Target, a DUF982 domain-containing protein from Chelativorans: MKEKRWSEKVSVQGEGDIIFDIVSVRQAAEFLILHWPEAHSGSWKHVHAQTACLDVLEGKRDAEDARRAFLEAAEEAGILSS

Starting nanobody (VHH), numbered sequentially along the chain: QVQLVESGGGLVQAGGSLRLSCVVSGSISSLNVMGWYRQAPGKQRELVAAIIGRDLTGYVDSVKGRFTISKDNAKKTVYLQMNSLKPEDTADYFCNLLNFGPSPRRVWGQGTQVTVSS

Predicted complex (target, then binder):
């Protein structure tokens, strides 16, 4: 599966105030599935970001569309860093 | 059936280095989170570094730039390279695996002690 890097990293806070710098749609999809805050898991924006990432990885959408969806979900969850 | 065995701890002078290893036995899902936690005497266990999925690494601020988490999938091993060690890094270090699949499971190792003398 292709990496599908996006233009600027997105820094997000995980468990224990750990900071992750996400630079690709693959990394974003993995974070959405494996490390999303439970309080916002399954929200419309969380599901939408997952769908956008899948569409990009299948070659159906531009990586920047998934980046935008990821930013919106991360903002809702309160985990954007910087 | 999945087990984690840590090694590589010991006594080291401040400024020194250690490399911790965590060997996984049993089946691992390709969807997993692996991490290193530490617990100092009288404190809560805290996550210090993690790998999410293939290669997304993250660190707590106090170890960023000094510690590096990595993994070798062929050897089913995760590493924590600890450089520029400080007395405040003294703790039991635990490997942790969150193994995703039909039934996500969290597995802990038994730990390895790191002692940093001044």
């Amino acid at each position: 599966m292709k990496e599908k890097r996006w233009s600027e990293k997105v820094s997000v806070q995980g468990e224990g105030d750990i900071i992750f710098d996400i630079v690709s749609v693959r990394q974003a999809a993995e974070f959405l599935i494996l490390h999303w805050p439970e309080a916002h898991s399954g929200s419309w924006k969380h599901v939408h970001a997952q769908t956008a990432c899948l569409d990009v990885l299948e070659g159906k959408r531009d990586a920047e569309d998934a980046r935008r969806a990821f930013l919106e979900a991360a903002e809702e969850a309160g985990i954007l860093s910087s | 059936q999945v087990q984690l065995v840590e090694s590589g701890g010991g006594l080291v002078q401040a400024g020194g280095s250690l490399r911790l290893s965590c060997v996984v036995s049993g089946s691992i899902s390709s969807l997993n989170v692996m991490g290193w936690y530490r617990q100092a005497p009288g404190k809560q266990r805290e996550l210090v570094a993690a790998i999410i999925g293939r290669d997304l690494t993250g660190y707590v601020d106090s170890v960023k730039g000094r510690f590096t988490i990595s993994k070798d999938n062929a050897k089913k091993t995760v590493y924590l390279q600890m450089n520029s060690l400080k007395p405040e890094d003294t703790a039991d270090y635990f490997c942790n695996l969150l193994n995703f699949g039909p039934s996500p499971r969290r597995v802990w190792g038994q730990g390895t002690q790191v002692t940093v003398s001044s």

The site on the target combines strand residues (E15 and I18 to I22), a helical face (R26, Q27, E30, F31, I33, L34) and loop residues M1, E3 and H35. The starting binder meets it mostly through CDR2, along with framework residues Y37 and L47 and CDR3 residue F100. All structures and effects here are computed, and none has been confirmed by experiment.

## G53V

Binder G53, in CDR2, grazes target E30 and L34. For the G53V variant, predicted binding deteriorates sharply, and no reliable pose emerges. A branched side chain probably cannot fit this close to the target helix.

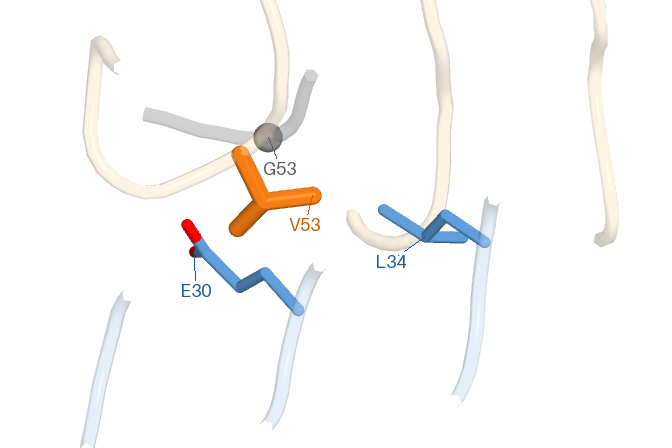
G53V laid onto the earlier design's pose near target E30 and L34, with the old side chain gray, the new one orange and target residues blue. These views use one predicted model apiece and draw its polar contacts as dashes; the text goes by what most predictions agree on, which may be fewer bonds.

## D55E

Binder D55, in CDR2, hydrogen-bonds to target Q27 and lies near the like charges of target E3 and E30. The D55E variant is expected to bind far less tightly than the current lead. Its placement is uncertain. The extra methylene could spoil the hydrogen bond or bring the acids closer together.

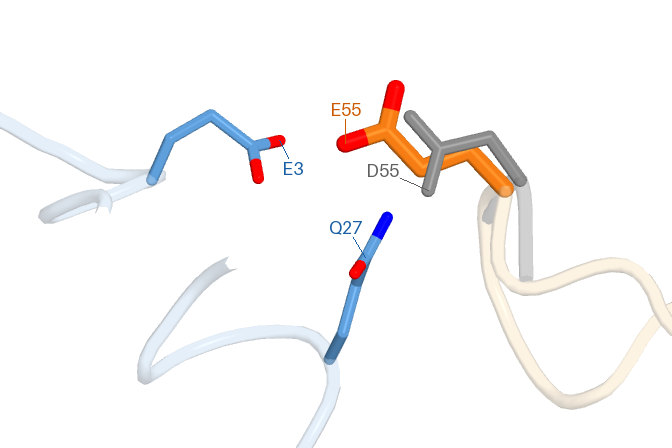
D55E with target E3 and Q27.

## R54W

Binder R54, in CDR2, forms a salt bridge with target E3, rests against the like-charged target R26 and makes a backbone hydrogen bond with target E30. Predicted binding by R54W trails that of the current lead, with no dependable pose. A rigid, neutral indole probably suits this charged patch poorly.

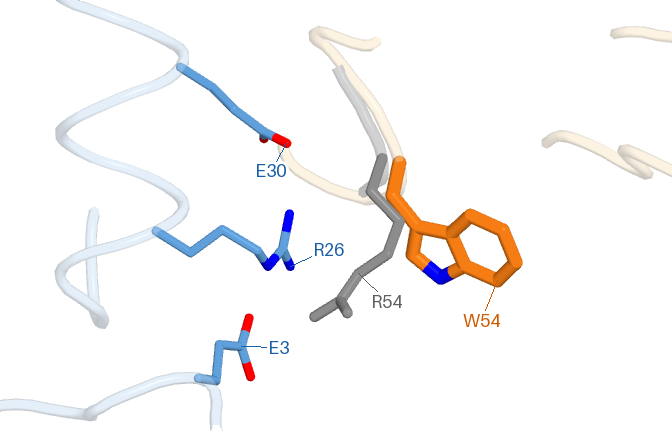
R54W with target E3, R26 and E30.

## Y59K

Binder Y59, in CDR2, shares a backbone-to-backbone hydrogen bond with target I19. Once Y59K is introduced, the modelled interaction weakens and the pose becomes uncertain. Lysine could make the same backbone bond, so tyrosine's side chain seems to matter in a way the contacts do not show.

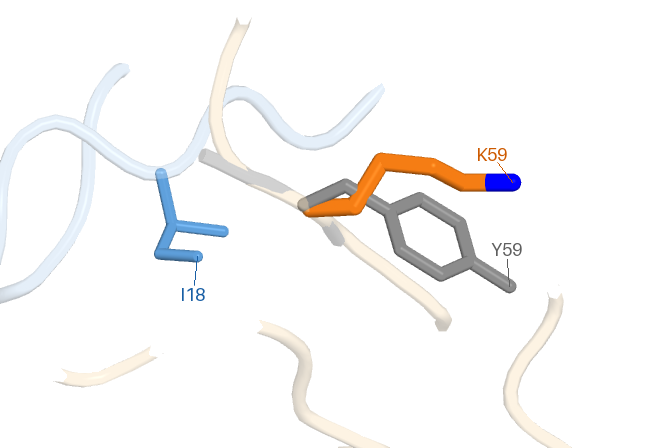
Y59K beside target I18.

## G58A

Binder G58, in CDR2, lightly brushes target I18, I19 and F20. G58A is predicted to be unfavorable for binding, and the complex cannot be modelled with confidence. Even a methyl group may keep the binder's backbone from lying close to the target strand.

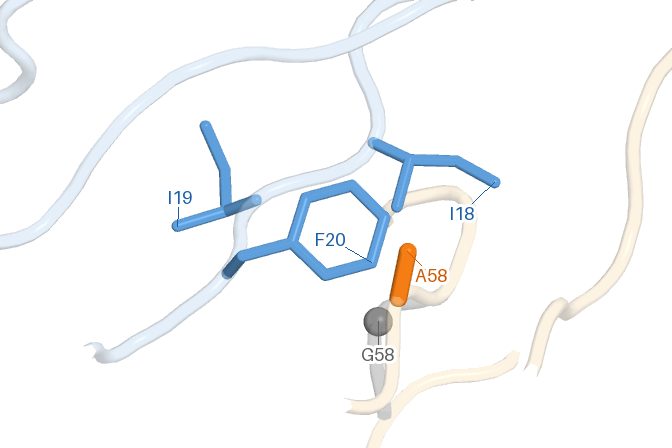
G58A laid onto the earlier design's pose near target I18, I19 and F20.

## T57L

Binder T57, in CDR2, makes only glancing contact with target I19 and F20. The binder with T57L is a comparable predicted hit to the current lead, which stays in place. Leucine skims the same residues, so its added hydrophobic surface apparently finds little to cover.

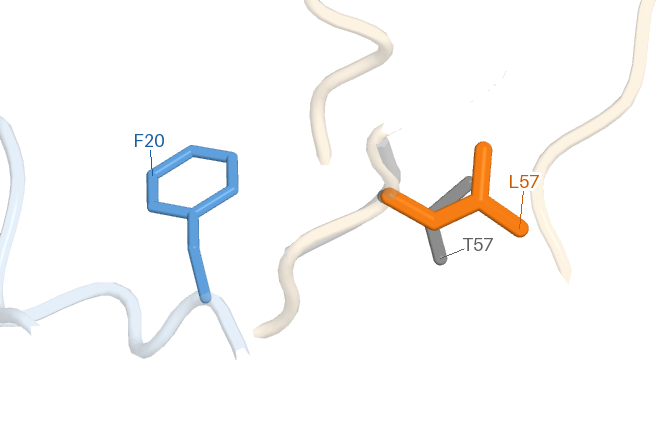
T57L beside target F20.

## L56A

Binder L56, in CDR2, nestles among target F20, I22, Q27 and F31. For the L56A variant, predicted binding falls steeply, and no credible pose remains. Alanine likely leaves a gap in this mostly hydrophobic pocket between strand and helix.

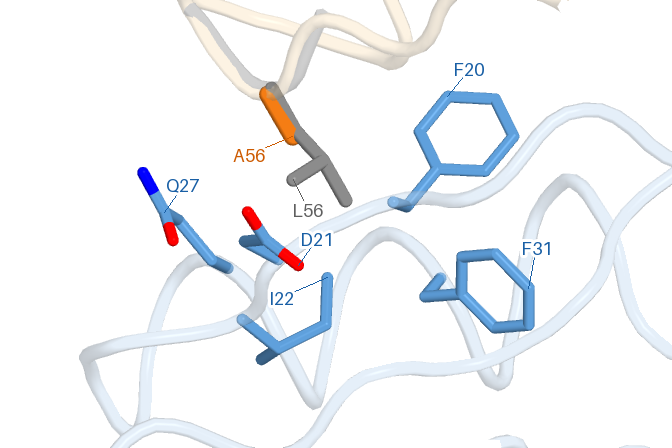
L56A with target F20, D21, I22, Q27 and F31.

## L31R

Binder L31, in CDR1, just reaches target L34. The L31R variant is expected to bind about as tightly as the current lead, and it is not kept. Arginine grazes target I33 and L34. Elsewhere, binder V60 gains packing against target I18, while binder R54 loses its backbone bond with target E30. Position 31 seems peripheral enough to tolerate a charge.

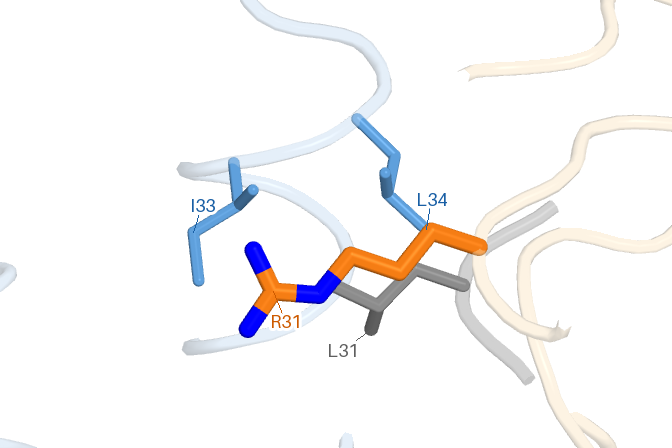
L31R with target I33 and L34.

## R54K

Binder R54 pairs with target E3 and also contacts target R26 and E30. Predicted binding by R54K resembles that of the current lead, so arginine stays. Lysine loses the salt bridge but keeps the packing against R26 and the backbone bond with E30. The salt bridge therefore looks dispensable, and tryptophan's cost more likely comes from its shape or missing charge.

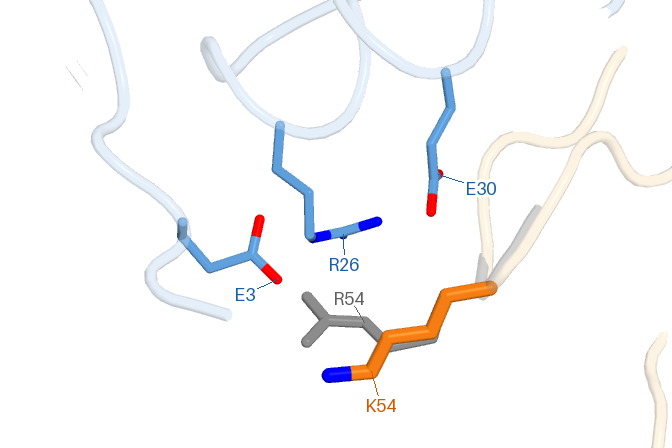
R54K with target E3, R26 and E30.

## G53S

Binder G53 sits at the edge of target E30 and L34. Once G53S is introduced, the modelled interaction weakens greatly, leaving no trustworthy pose. Small, polar serine fares like valine, suggesting that the position has no room for a side chain or needs a backbone conformation that favors glycine.

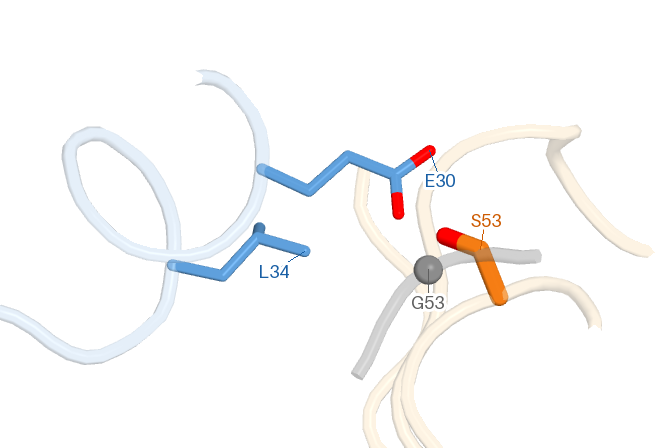
G53S with target E30 and L34.

## T57I

Binder T57 lies lightly against target I19 and F20. T57I is predicted to be strongly favorable, and this variant becomes the current lead.

Isoleucine itself only skims target F20, and the main changes occur elsewhere. Binder L31, Y37 and V60 gain packing against target L34, E15 and I18, respectively. Binder I52 loses its packing against target E30, and binder Y59 loses its backbone bond with target I19. Threonine is β-branched and leucine is hydrophobic, but isoleucine is both, which may steady the binder's strand and seat the interface better.

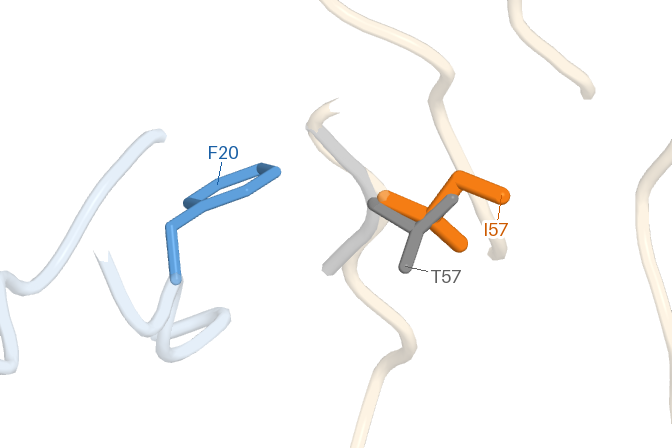
T57I beside target F20.

## Y59F

In the current lead, binder Y59 only brushes target I18. The binder with Y59F is a weaker predicted hit. Phenylalanine makes faint contact with target I18 and I19. Both lysine and phenylalanine lack the phenolic hydroxyl, which may matter, although no contact with the target explains why.

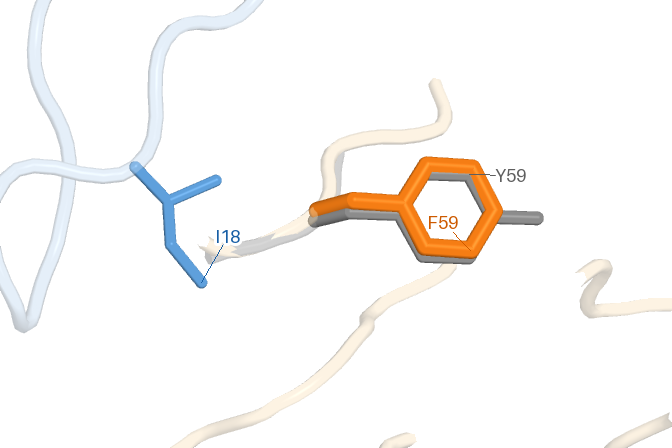
Y59F beside target I18.

## G58I

Binder G58 runs alongside target I18, I19 and F20. For the G58I variant, predicted binding deteriorates severely. The binder adopts a different pose, with isoleucine against target G42 and V47, away from the original site. As with alanine, there is probably too little space beside the target strand.

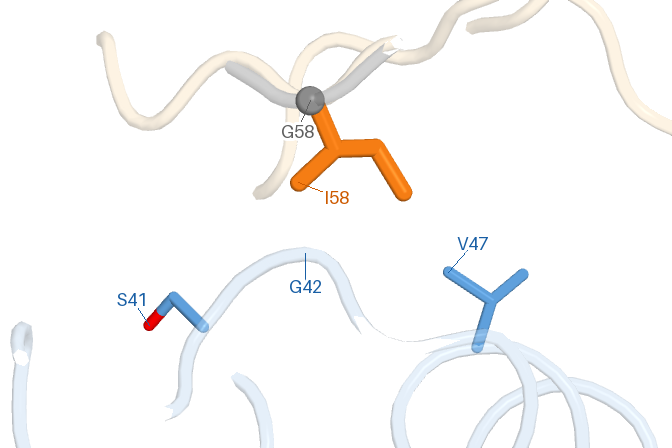
G58I with target S41, G42 and V47, the old binder laid onto the new pose.

## F100Y

Binder F100, in CDR3, packs against target I33 and L34 in the current lead. The F100Y variant is predicted to bind more tightly, and it becomes the current lead, carrying T57I+F100Y. Tyrosine covers the same residues. Its hydroxyl might suit a partly exposed position, but no new contact accounts for the gain.

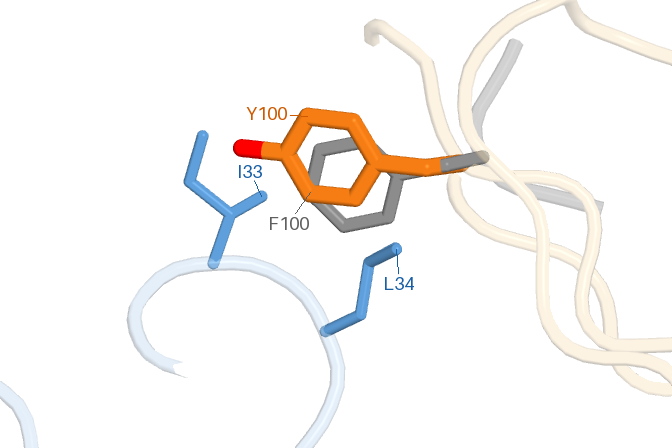
F100Y with target I33 and L34.

## I57T

Binder I57 grazes target F20, and this substitution restores the original threonine while keeping Y100. Predicted binding by I57T trails that of the current lead by a wide margin.

Threonine skims target I19, F20 and D21. Binder A50 and I52 gain packing against target F20 and E30, respectively, and binder D55 moves near the like charge of target E30. Binder Y37, V60 and Y100 lose their packing against target E15, I18 and I33, respectively. This supports the idea that isoleucine helps position the wider interface.

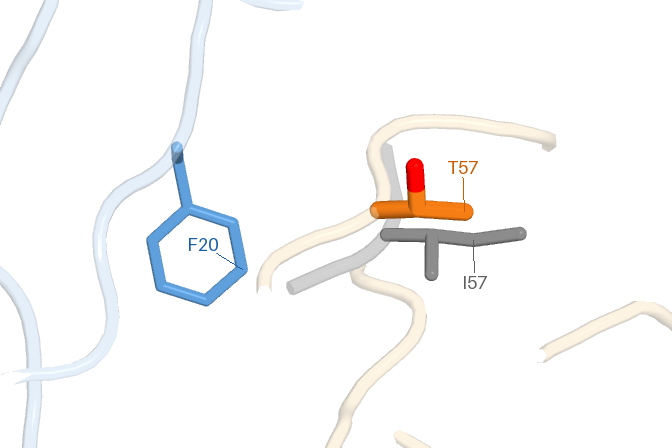
I57T beside target F20.

## I52W

Binder I52, in CDR2, fits against target F20, F31, L34 and H35. Once I52W is introduced, the modelled interaction becomes much weaker, and the binder has no well-defined pose. Tryptophan is probably too large for a hollow that isoleucine already fills.

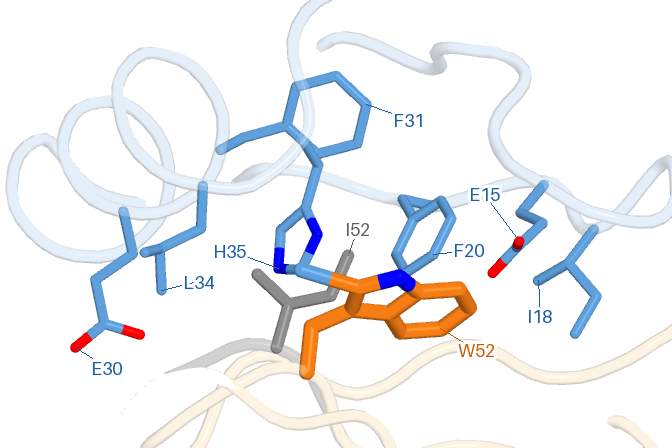
I52W with target E15, I18, F20, E30, F31, L34 and H35.

## The best design

The best design overall carries T57I+F100Y. It is predicted to bind far better than the starting nanobody, and its interface is modelled with confidence.

Final sequence: QVQLVESGGGLVQAGGSLRLSCVVSGSISSLNVMGWYRQAPGKQRELVAAIIGRDLIGYVDSVKGRFTISKDNAKKTVYLQMNSLKPEDTADYFCNLLNYGPSPRRVWGQGTQVTVSS

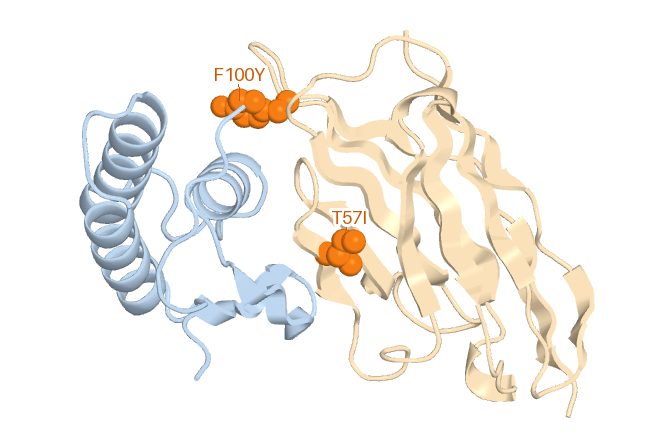
The whole final complex, with the target pale blue, the binder pale orange and the side chains that differ from the start as orange spheres.

## What this target wants

The predictions favor medium-sized aliphatic side chains at the center of the interface, with binder I52 and L56 covering target F20 and F31. Enlarging the first to tryptophan or trimming the second to alanine is costly. They also favor glycine at binder positions 53 and 58, where even small side chains are best avoided.

At binder position 57, isoleucine is preferred to threonine or leucine, apparently for its effect on surrounding contacts. Tyrosine is preferred at 100, over target I33 and L34, and at 59, for reasons the contacts leave unclear. Binder Y37, L47 and V60 cover target E15 and I18 in the model, though none was varied.

At the polar edge, the predictions favor a long, flexible basic residue over tryptophan at binder position 54, and aspartate over glutamate at 55, next to target Q27. Binder position 31 accepts either leucine or arginine.